Changing a nanobody against a Sphingomonas DUF1318 protein

Target, a DUF1318 domain-containing protein from Sphingomonas: MIRWAGLLLAAVAGAAVAQGAYFDARAAGQVGERFDGYLGYTQVQPSPRARAQTETINIRRRALYSDLAQRRGASPSEVGITAGCTLLGRVAVGESYMLADGQWRRRSAGQPAPVPDYCTGG

Starting binder, a nanobody numbered sequentially along its chain: EVQLVESGGGLVQPGGSLTLSCAASGFTSSLDWFAWYRQAPGKKRELVAGIFPSGLKLYMDSVKGRFTISRDNAKNSVYLQMNSLRAEDTAVYYCAAQDDGGTEFDYWGQGTLVTVSS

Backbone model:
């Protein structure tokens, strides 16, 4: 008795998890948020699929920052830094981040989200 | 194409000062932020300071209060005033510029050596 319904389910499941590799790499601290609003790679290389997904996110972020910069009369890099303030505020415990000093860190339990002082107006 | 040329490096005693200059030439109208990087022997290249077209500035913690980055948009030039120099500031200093945003700097200078030695 062969149940070919499982084959159909596997094909649907494969499509449904297309973004999972990025989220796994982020949770493992292989991919992290940079102060400039882009994702970067830490010391451990993620899978080729996670890299491709990460690079797709960065392409979309660059397009967004460029569009917002035109609307605001700002530079794309300044928009990226501003977006970085929000994105760094969303770094979970155990995830990696890089501030303006270029050093990769992981957020520890009990540490507040790694939002730089210039992000609070000041 | 854009070219970056650094100048102003040299030998200086601890506590001394130097001014580094970076002149940009070529098609510069789309340049976004500029940065100074440095690389000490046996170390990774690290960001020292950055400046945006708006005049907003960023510094690594170890140079805050000692180094000042500035920009003259009319001359397409960027400067790094380095005061109260220390032996650990000894490095090759690079000017870098980013074209229209992104994850990497598009243009790099050849570097200028700063040696702080008693």
């Amino acid at each position: 008795m062969i149940r070919w319904a499982g084959l159909l389910l596997a094909a649907v499941a494969g499509a449904a998890v297309a973004q999972g590799a990025y989220f796994d790499a982020r949770a493992a601290g292989q991919v992290g948020e940079r102060f400039d609003g882009y994702l970067g790679y830490t010391q451990v290389q993620p899978s080729p699929r996670a890299r491709a997904q990460t690079e797709t996110i960065n392409i979309r972020r660059r397009a967004l920052y460029s569009d917002l910069a035109q609307r605001r009369g700002a530079s794309p890099s300044e928009v990226g830094i501003t977006a970085g303030c929000t994105l760094l505020g969303r770094v979970a415990v155990g995830e990696s981040y890089m501030l303006a000093d270029g050093q990769w860190r992981r957020r520890s339990a009990g540490q507040p989200a790694p939002v730089p002082d210039y992000c609070t107006g000041g | 194409e854009v070219q970056l040329v650094e100048s102003g490096g040299g030998l200086v005693q601890p506590g001394g000062s130097l001014t580094l200059s970076c002149a940009a030439s070529g098609f510069t109208s789309s340049l976004d932020w500029f940065a100074w990087y440095r690389q000490a022997p046996g170390k990774k290249r690290e960001l020292v300071a950055g400046i945006f077209p708006s005049g907003l500035k960023l510094y690594m913690d170890s140079v805050k209060g000692r180094f000042t980055i500035s920009r003259d948009n009319a001359k397409n030039s960027v400067y790094l005033q380095m005061n109260s120099l220390r032996a650990e500031d000894t490095a090759v200093y690079y000017c870098a510029a980013q074209d229209d945003g992104g994850t990497e700097f598009d243009y790099w200078g050849q570097g200028t050596l700063v040696t702080v030695s008693s």

All structures and binding outcomes here are computed predictions, not measurements.

1. Q: If W33M and L58I were made in the binder, would binding to the target suffer? A: Yes, predicted binding would suffer. In the starting binder, W33 in CDR1 rests against target F35 and S77, and L58 in CDR2 against target F35 and Y118. Reshaping both may loosen the packing around F35, but the mutant has no reliable pose to confirm this. The starting design remains the running best.

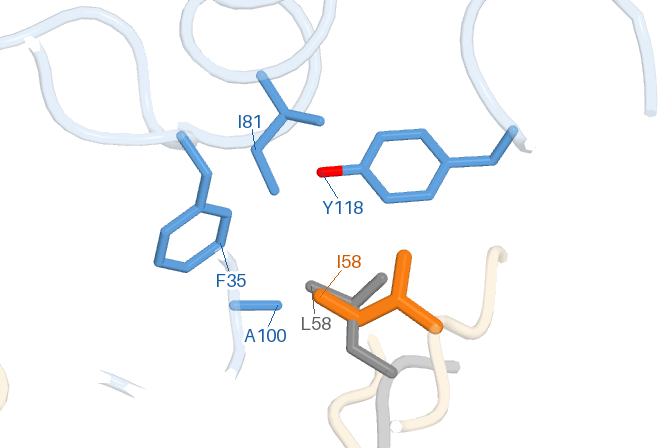
Binder change L58I, with the old side chain gray, the new one orange, and target F35, I81, A100 and Y118 blue. Dashes in these pictures mark polar contacts in a single prediction; a bond that most other predictions lack is treated as absent in the text.

2. Q: How do W33M and L56F alter the way the binder recognises the target? A: Predicted recognition worsens. The binder gives up the broad W33 ring beside target F35 and adds a ring in CDR2, where L56 only grazes target E78. Phenylalanine offers that acid no hydrogen bond, though the mutant's contacts are uncertain. Neither change is kept.

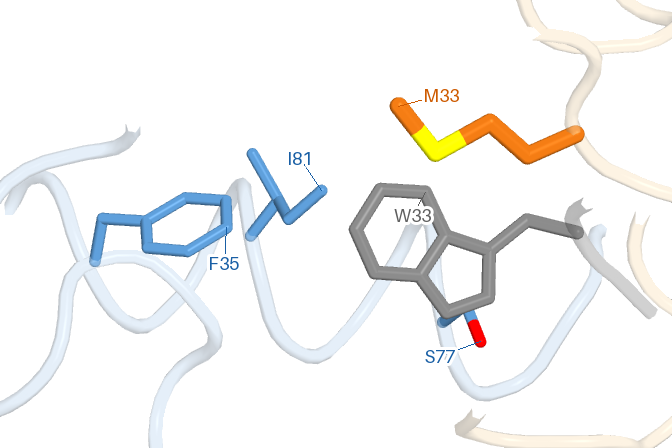
Binder change W33M beside target F35, S77 and I81.

3. Q: Could you help me understand the effect of L56I and T103N on recognition? A: Recognition is predicted to suffer. Binder L56 makes little contact, but T103 in CDR3 lies against target Y38 and N58 and forms a backbone hydrogen bond to target R34. The more polar asparagine may suit that patch less well, though no dependable pose emerges. Both changes are dropped.

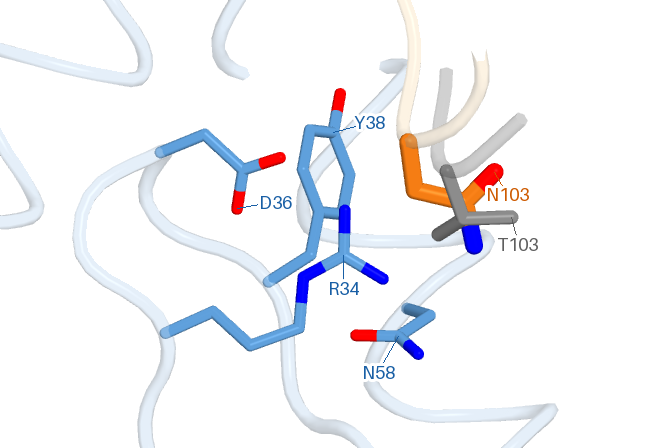
Binder change T103N among target R34, D36, Y38 and N58.

4. Q: If P53Q, S54M, Q98L and T103Q were made, would binding suffer? A: Yes, it is expected to. In the running best, binder S54 and Q98 hydrogen-bond to target E78 and S77 respectively, and nonpolar replacements are poor substitutes. Binder P53, against target S75, and T103 change too. With the mutant's placement uncertain, the cause is unresolved, and nothing is kept.

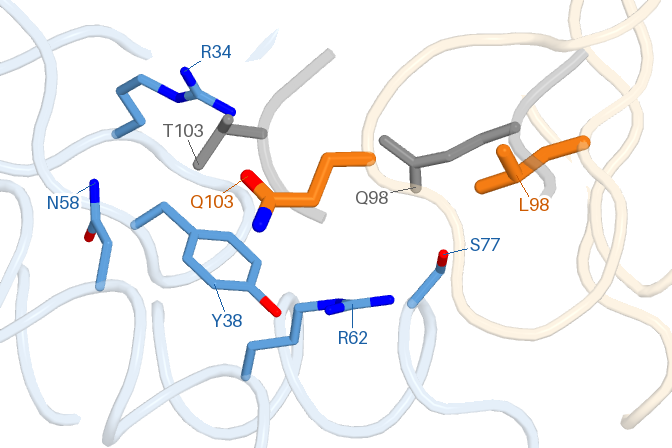
Binder changes T103Q and Q98L with target R34, Y38, N58, R62 and S77.

5. Q: How do S54G, L58Y, D100G and T103N alter recognition? A: Modelled recognition worsens. The binder loses the S54 hydroxyl that bonds to target E78, and its packing residues L58 and T103 are replaced. Binder D100 only brushes target R62 and P76. The added glycines might also loosen the loops, but there is no trustworthy pose to inspect. The running best stands.

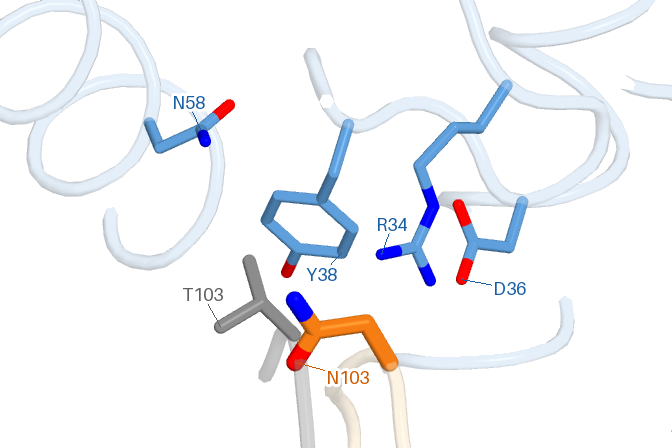
Binder change T103N near target R34, D36, Y38 and N58.

6. Q: Could you explain the effect of D32H, S54E, D99V and G102A on recognition? A: Predicted recognition suffers. Binder D32 in CDR1 hydrogen-bonds to target S75 and S77, including the S77 backbone, while binder D99 and G102 make little or no contact. The mutant cannot be placed reliably, but histidine may disrupt those bonds and binder E54 may repel target E78. None is kept.

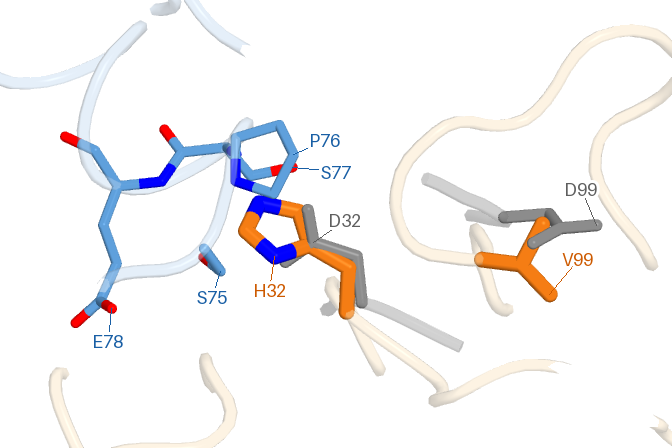
Binder changes D32H and D99V, laid onto the earlier pose, with target S75, P76, S77 and E78.

7. Q: If Q98K and T103I were made, would binding suffer? A: No, predicted binding would actually improve. The pose shifts, and binder position 98 trades its hydrogen bond to target S77 for a salt bridge with target D36, despite the like-charged target R34 nearby. Binder I103 keeps threonine's contacts and also reaches target R62, while binder E104 gains a salt bridge with R34. Charge pairing and nonpolar packing may both help. This mutant becomes the running best.

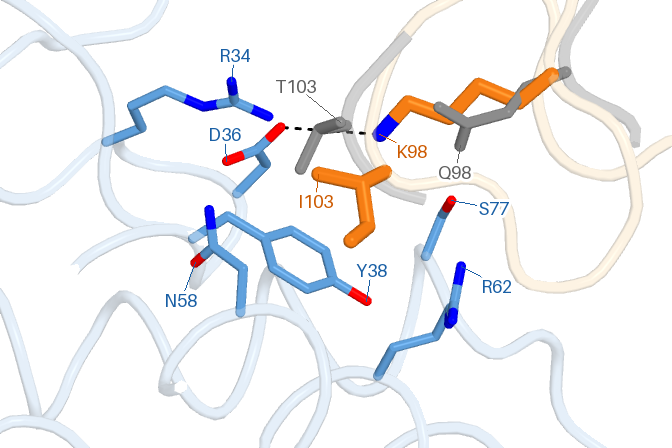
Binder changes T103I and Q98K with target R34, D36, Y38, N58, R62 and S77.

8. Q: How do D32L, G101D, G102P and I103V alter recognition? A: Predicted recognition worsens sharply. Leucine cannot reproduce the side-chain hydrogen bonds from binder D32 to target S75 and S77. CDR3 also loses flexible glycines and some bulk against target Y38. No settled pose emerges to separate these effects, and the changes are dropped.

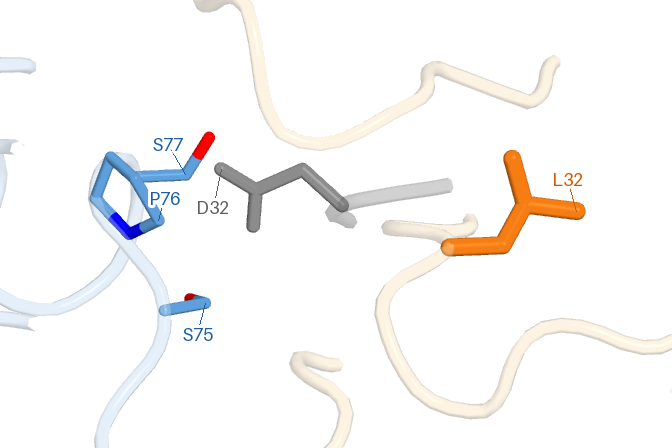
Binder change D32L beside target S75, P76 and S77.

9. Q: Could you help me understand the effect of F52H and I103F? A: Predicted recognition looks essentially the same, although the pose differs. Binder F52 lies against target S77, E78 and I81, whereas H52 meets target A52. Binder F103 still touches target Y38 and R62, and its backbone hydrogen bond moves from target R34 to R62. The contacts do not explain the tie, and the running best is unchanged.

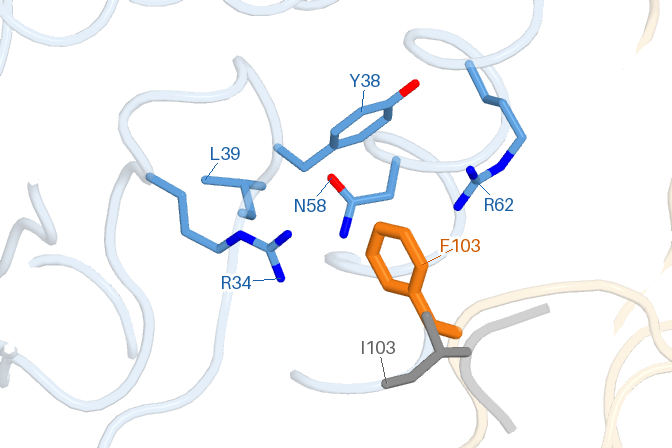
Binder change I103F, with the old binder laid onto the new pose, near target R34, Y38, L39, N58 and R62.

10. Q: If D32N, S54H, L58V and E104Q were made, would binding suffer? A: Yes, modelled binding would suffer greatly. Binder Q104 lacks the charge for a salt bridge with target R34. The other changes may weaken bonds to target S75, S77 and E78 and packing against target F35, I81 and Y118. The new arrangement is uncertain, and nothing carries forward.

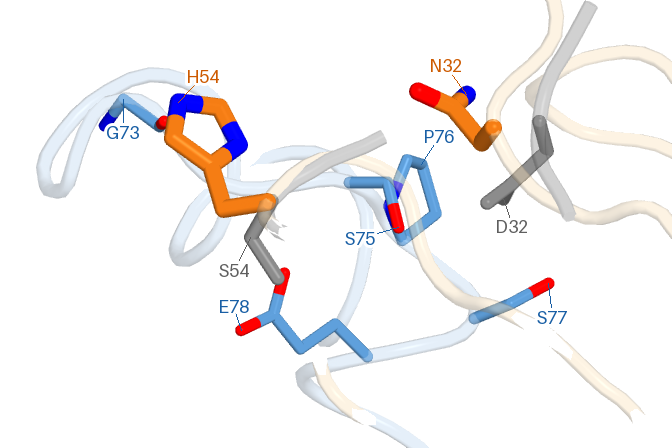
Binder changes D32N and S54H, laid onto the earlier pose, with target G73, S75, P76, S77 and E78.

11. Q: How do D32S, L58E, G102K and E104M alter recognition? A: Recognition is predicted to worsen greatly. L58E puts a charge where the binder meets the largely nonpolar target F35, I81 and Y118, which is probably costly. The binder also loses the acids that engage target S75, S77 and R34. No reliable pose shows which matters most, and the mutant is set aside.

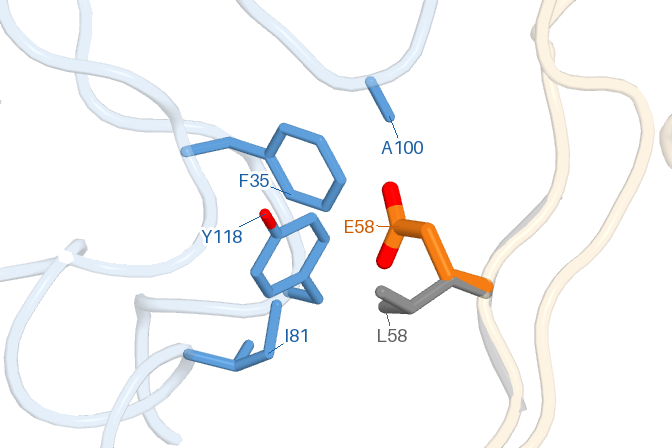
Binder change L58E, laid onto the earlier pose, with target F35, I81, A100 and Y118.

12. Q: Could you explain the effect of L58V and K98T on recognition? A: Computed recognition suffers badly. Valine has less reach than leucine toward target F35, I81 and Y118, and threonine cannot form lysine's salt bridge with target D36. Either could matter, but the new contacts are unresolved. Neither change is kept.

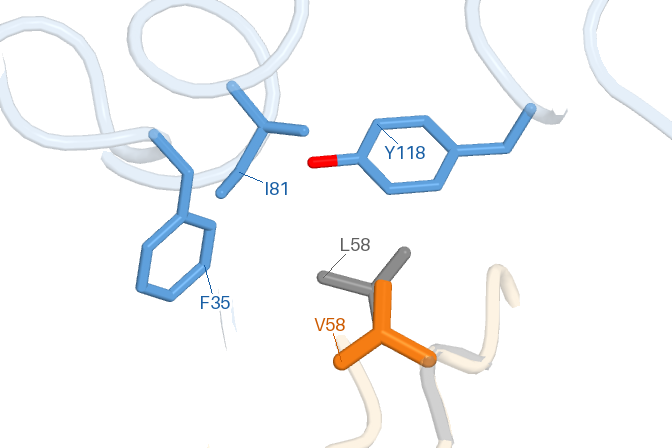
Binder change L58V, laid onto the earlier pose, with target F35, I81 and Y118.

13. Q: If W33M, L56F, K98S and G102S were made, would binding suffer? A: Yes, predicted binding would suffer. The binder loses the ring beside target F35 and the charge paired with target D36, while its L56 and G102 have only glancing contacts to lose. Without a dependable pose, no single change can be blamed. The running best stays.

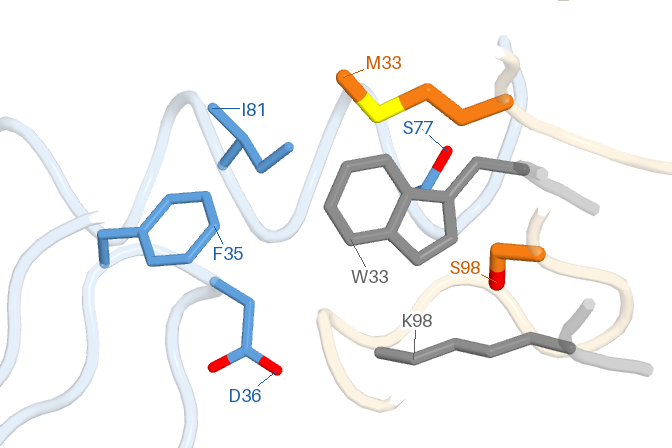
Binder changes W33M and K98S with target F35, D36, S77 and I81.

14. Q: How do T28I, W33M, P53S and L56S alter recognition? A: Predicted recognition improves greatly. Binder S56 hydrogen-bonds to target E78, which leucine only grazes. Binder M33 keeps target S77 but leaves F35, binder S53 eases off target S75, and binder position 28 still has no steady contact. Binder D32, S54 and D61 gain packing against target P76, A74 and D117 respectively, while binder K98 loses its salt bridge and I103 its backbone bond. The new bond to E78 is a plausible contributor, but no change is isolated, and W33M also appears in worse mutants. All four carry forward in the new running best.

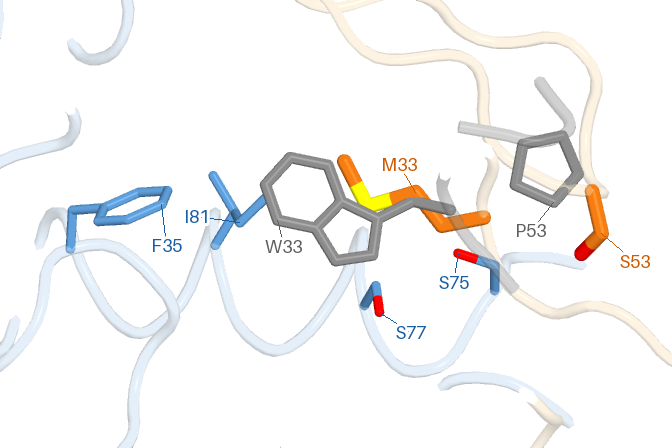
Binder changes W33M and P53S with target F35, S75, S77 and I81.

15. Q: Could you help me understand the effect of D32L and M33Y? A: Predicted recognition suffers severely. Binder D32 bonds to target S75 and S77, whereas L32 makes no steady contact. Binder Y33 rests against S77 as methionine does, so the lost aspartate is the likelier cause. New contacts from binder F52 to target S75 and binder I103 to target R34 apparently cannot compensate. Both changes are dropped.

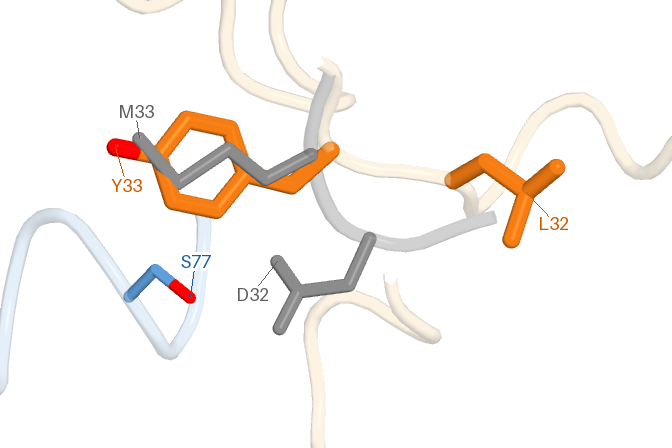
Binder changes D32L and M33Y, with the old binder laid onto the new pose, beside target S77.

16. Q: If F52Y, S54G, S56M and E104P were made, would binding suffer? A: Yes, it is expected to suffer greatly. The binder loses both serine hydroxyls that bond to target E78 and the acid that pairs with target R34. Those losses could outweigh anything tyrosine adds, though the mutant's placement is uncertain. None is kept.

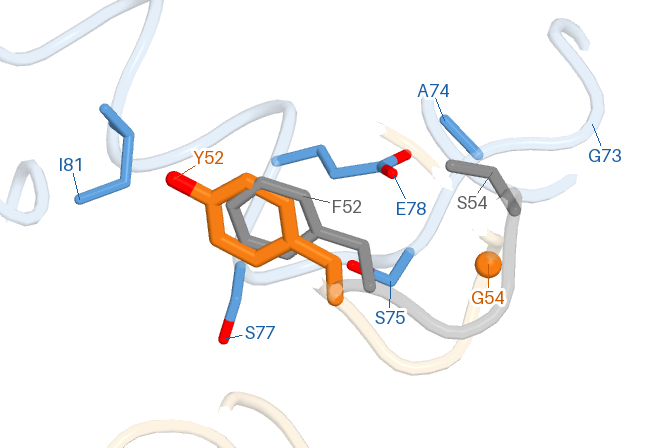
Binder changes F52Y and S54G with target G73, A74, S75, S77, E78 and I81.

17. Q: How do S56G and I103A alter recognition? A: Modelled recognition worsens sharply. Binder G56 only skims target E78, without serine's hydrogen bond, and binder A103 touches target R34 instead of Y38. Binder D32 also loses its bond to target S75, and packing is gained and lost elsewhere. Either shortened side chain may be responsible. The running best stands.

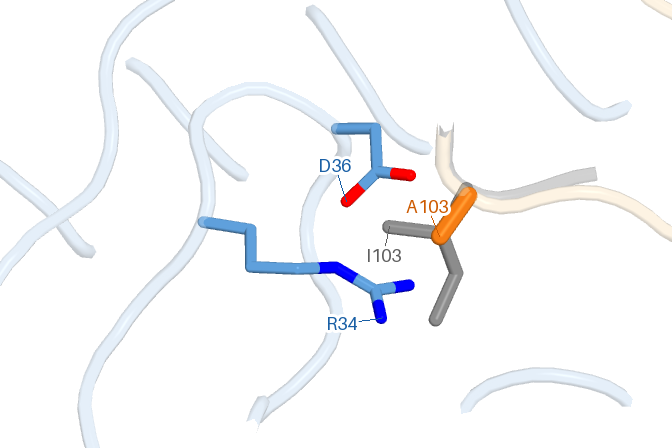
Binder change I103A, with the old binder laid onto the new pose, near target R34 and D36.

18. Q: Could you explain the effect of D32E and K98Y on recognition? A: Predicted recognition suffers greatly. In the running best, binder D32 and K98 both hydrogen-bond to target S77. Glutamate keeps aspartate's charge but is longer, and tyrosine is bulky, so either may spoil that geometry. No reliable pose confirms this, and neither change is kept.

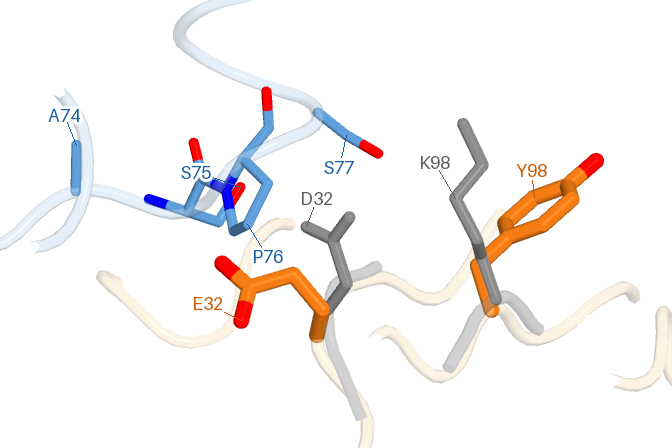
Binder changes D32E and K98Y, laid onto the earlier pose, with target A74, S75, P76 and S77.

The overall best is mutant 14, which carries T28I, W33M, P53S, L56S, Q98K and T103I. It is predicted to bind far better than the starting design, and its interface is modelled with confidence.

Its sequence: EVQLVESGGGLVQPGGSLTLSCAASGFISSLDMFAWYRQAPGKKRELVAGIFSSGSKLYMDSVKGRFTISRDNAKNSVYLQMNSLRAEDTAVYYCAAKDDGGIEFDYWGQGTLVTVSS

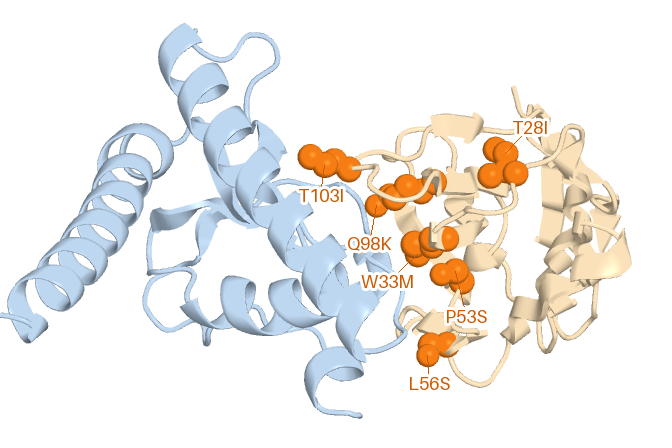
The whole final complex, with the target pale blue, the binder pale orange and side chains that differ from the start as orange spheres.

The predictions favor a binder that offers short polar side chains to the target stretch from S75 to E78. Aspartate at binder position 32 bonds to target S75 and S77, and every mutant replacing it fares worse, though always alongside other changes. Serines at binder positions 54 and 56 bond to target E78. In CDR3, the favored design has lysine at 98 bonding to target S77 and an acid at 104 pairing with target R34.

Around these bonds, the predictions favor nonpolar packing: binder F52 against target S77, E78 and I81, binder L58 against target I81 and Y118, and binder I103 against target Y38. Histidine at 52 with phenylalanine at 103 is tolerated, but in a different pose. The binder's framework also takes part, with L47 against target F35 and A100 and M60 against target A100 and Y118, though no mutant tests these.

Since every mutant combines changes, the cautions are inferences. The predictions argue against replacing binder D32, removing the hydroxyls facing target E78, losing the charge at 104, shortening or charging L58, and putting a very small side chain or a polar amide at 103.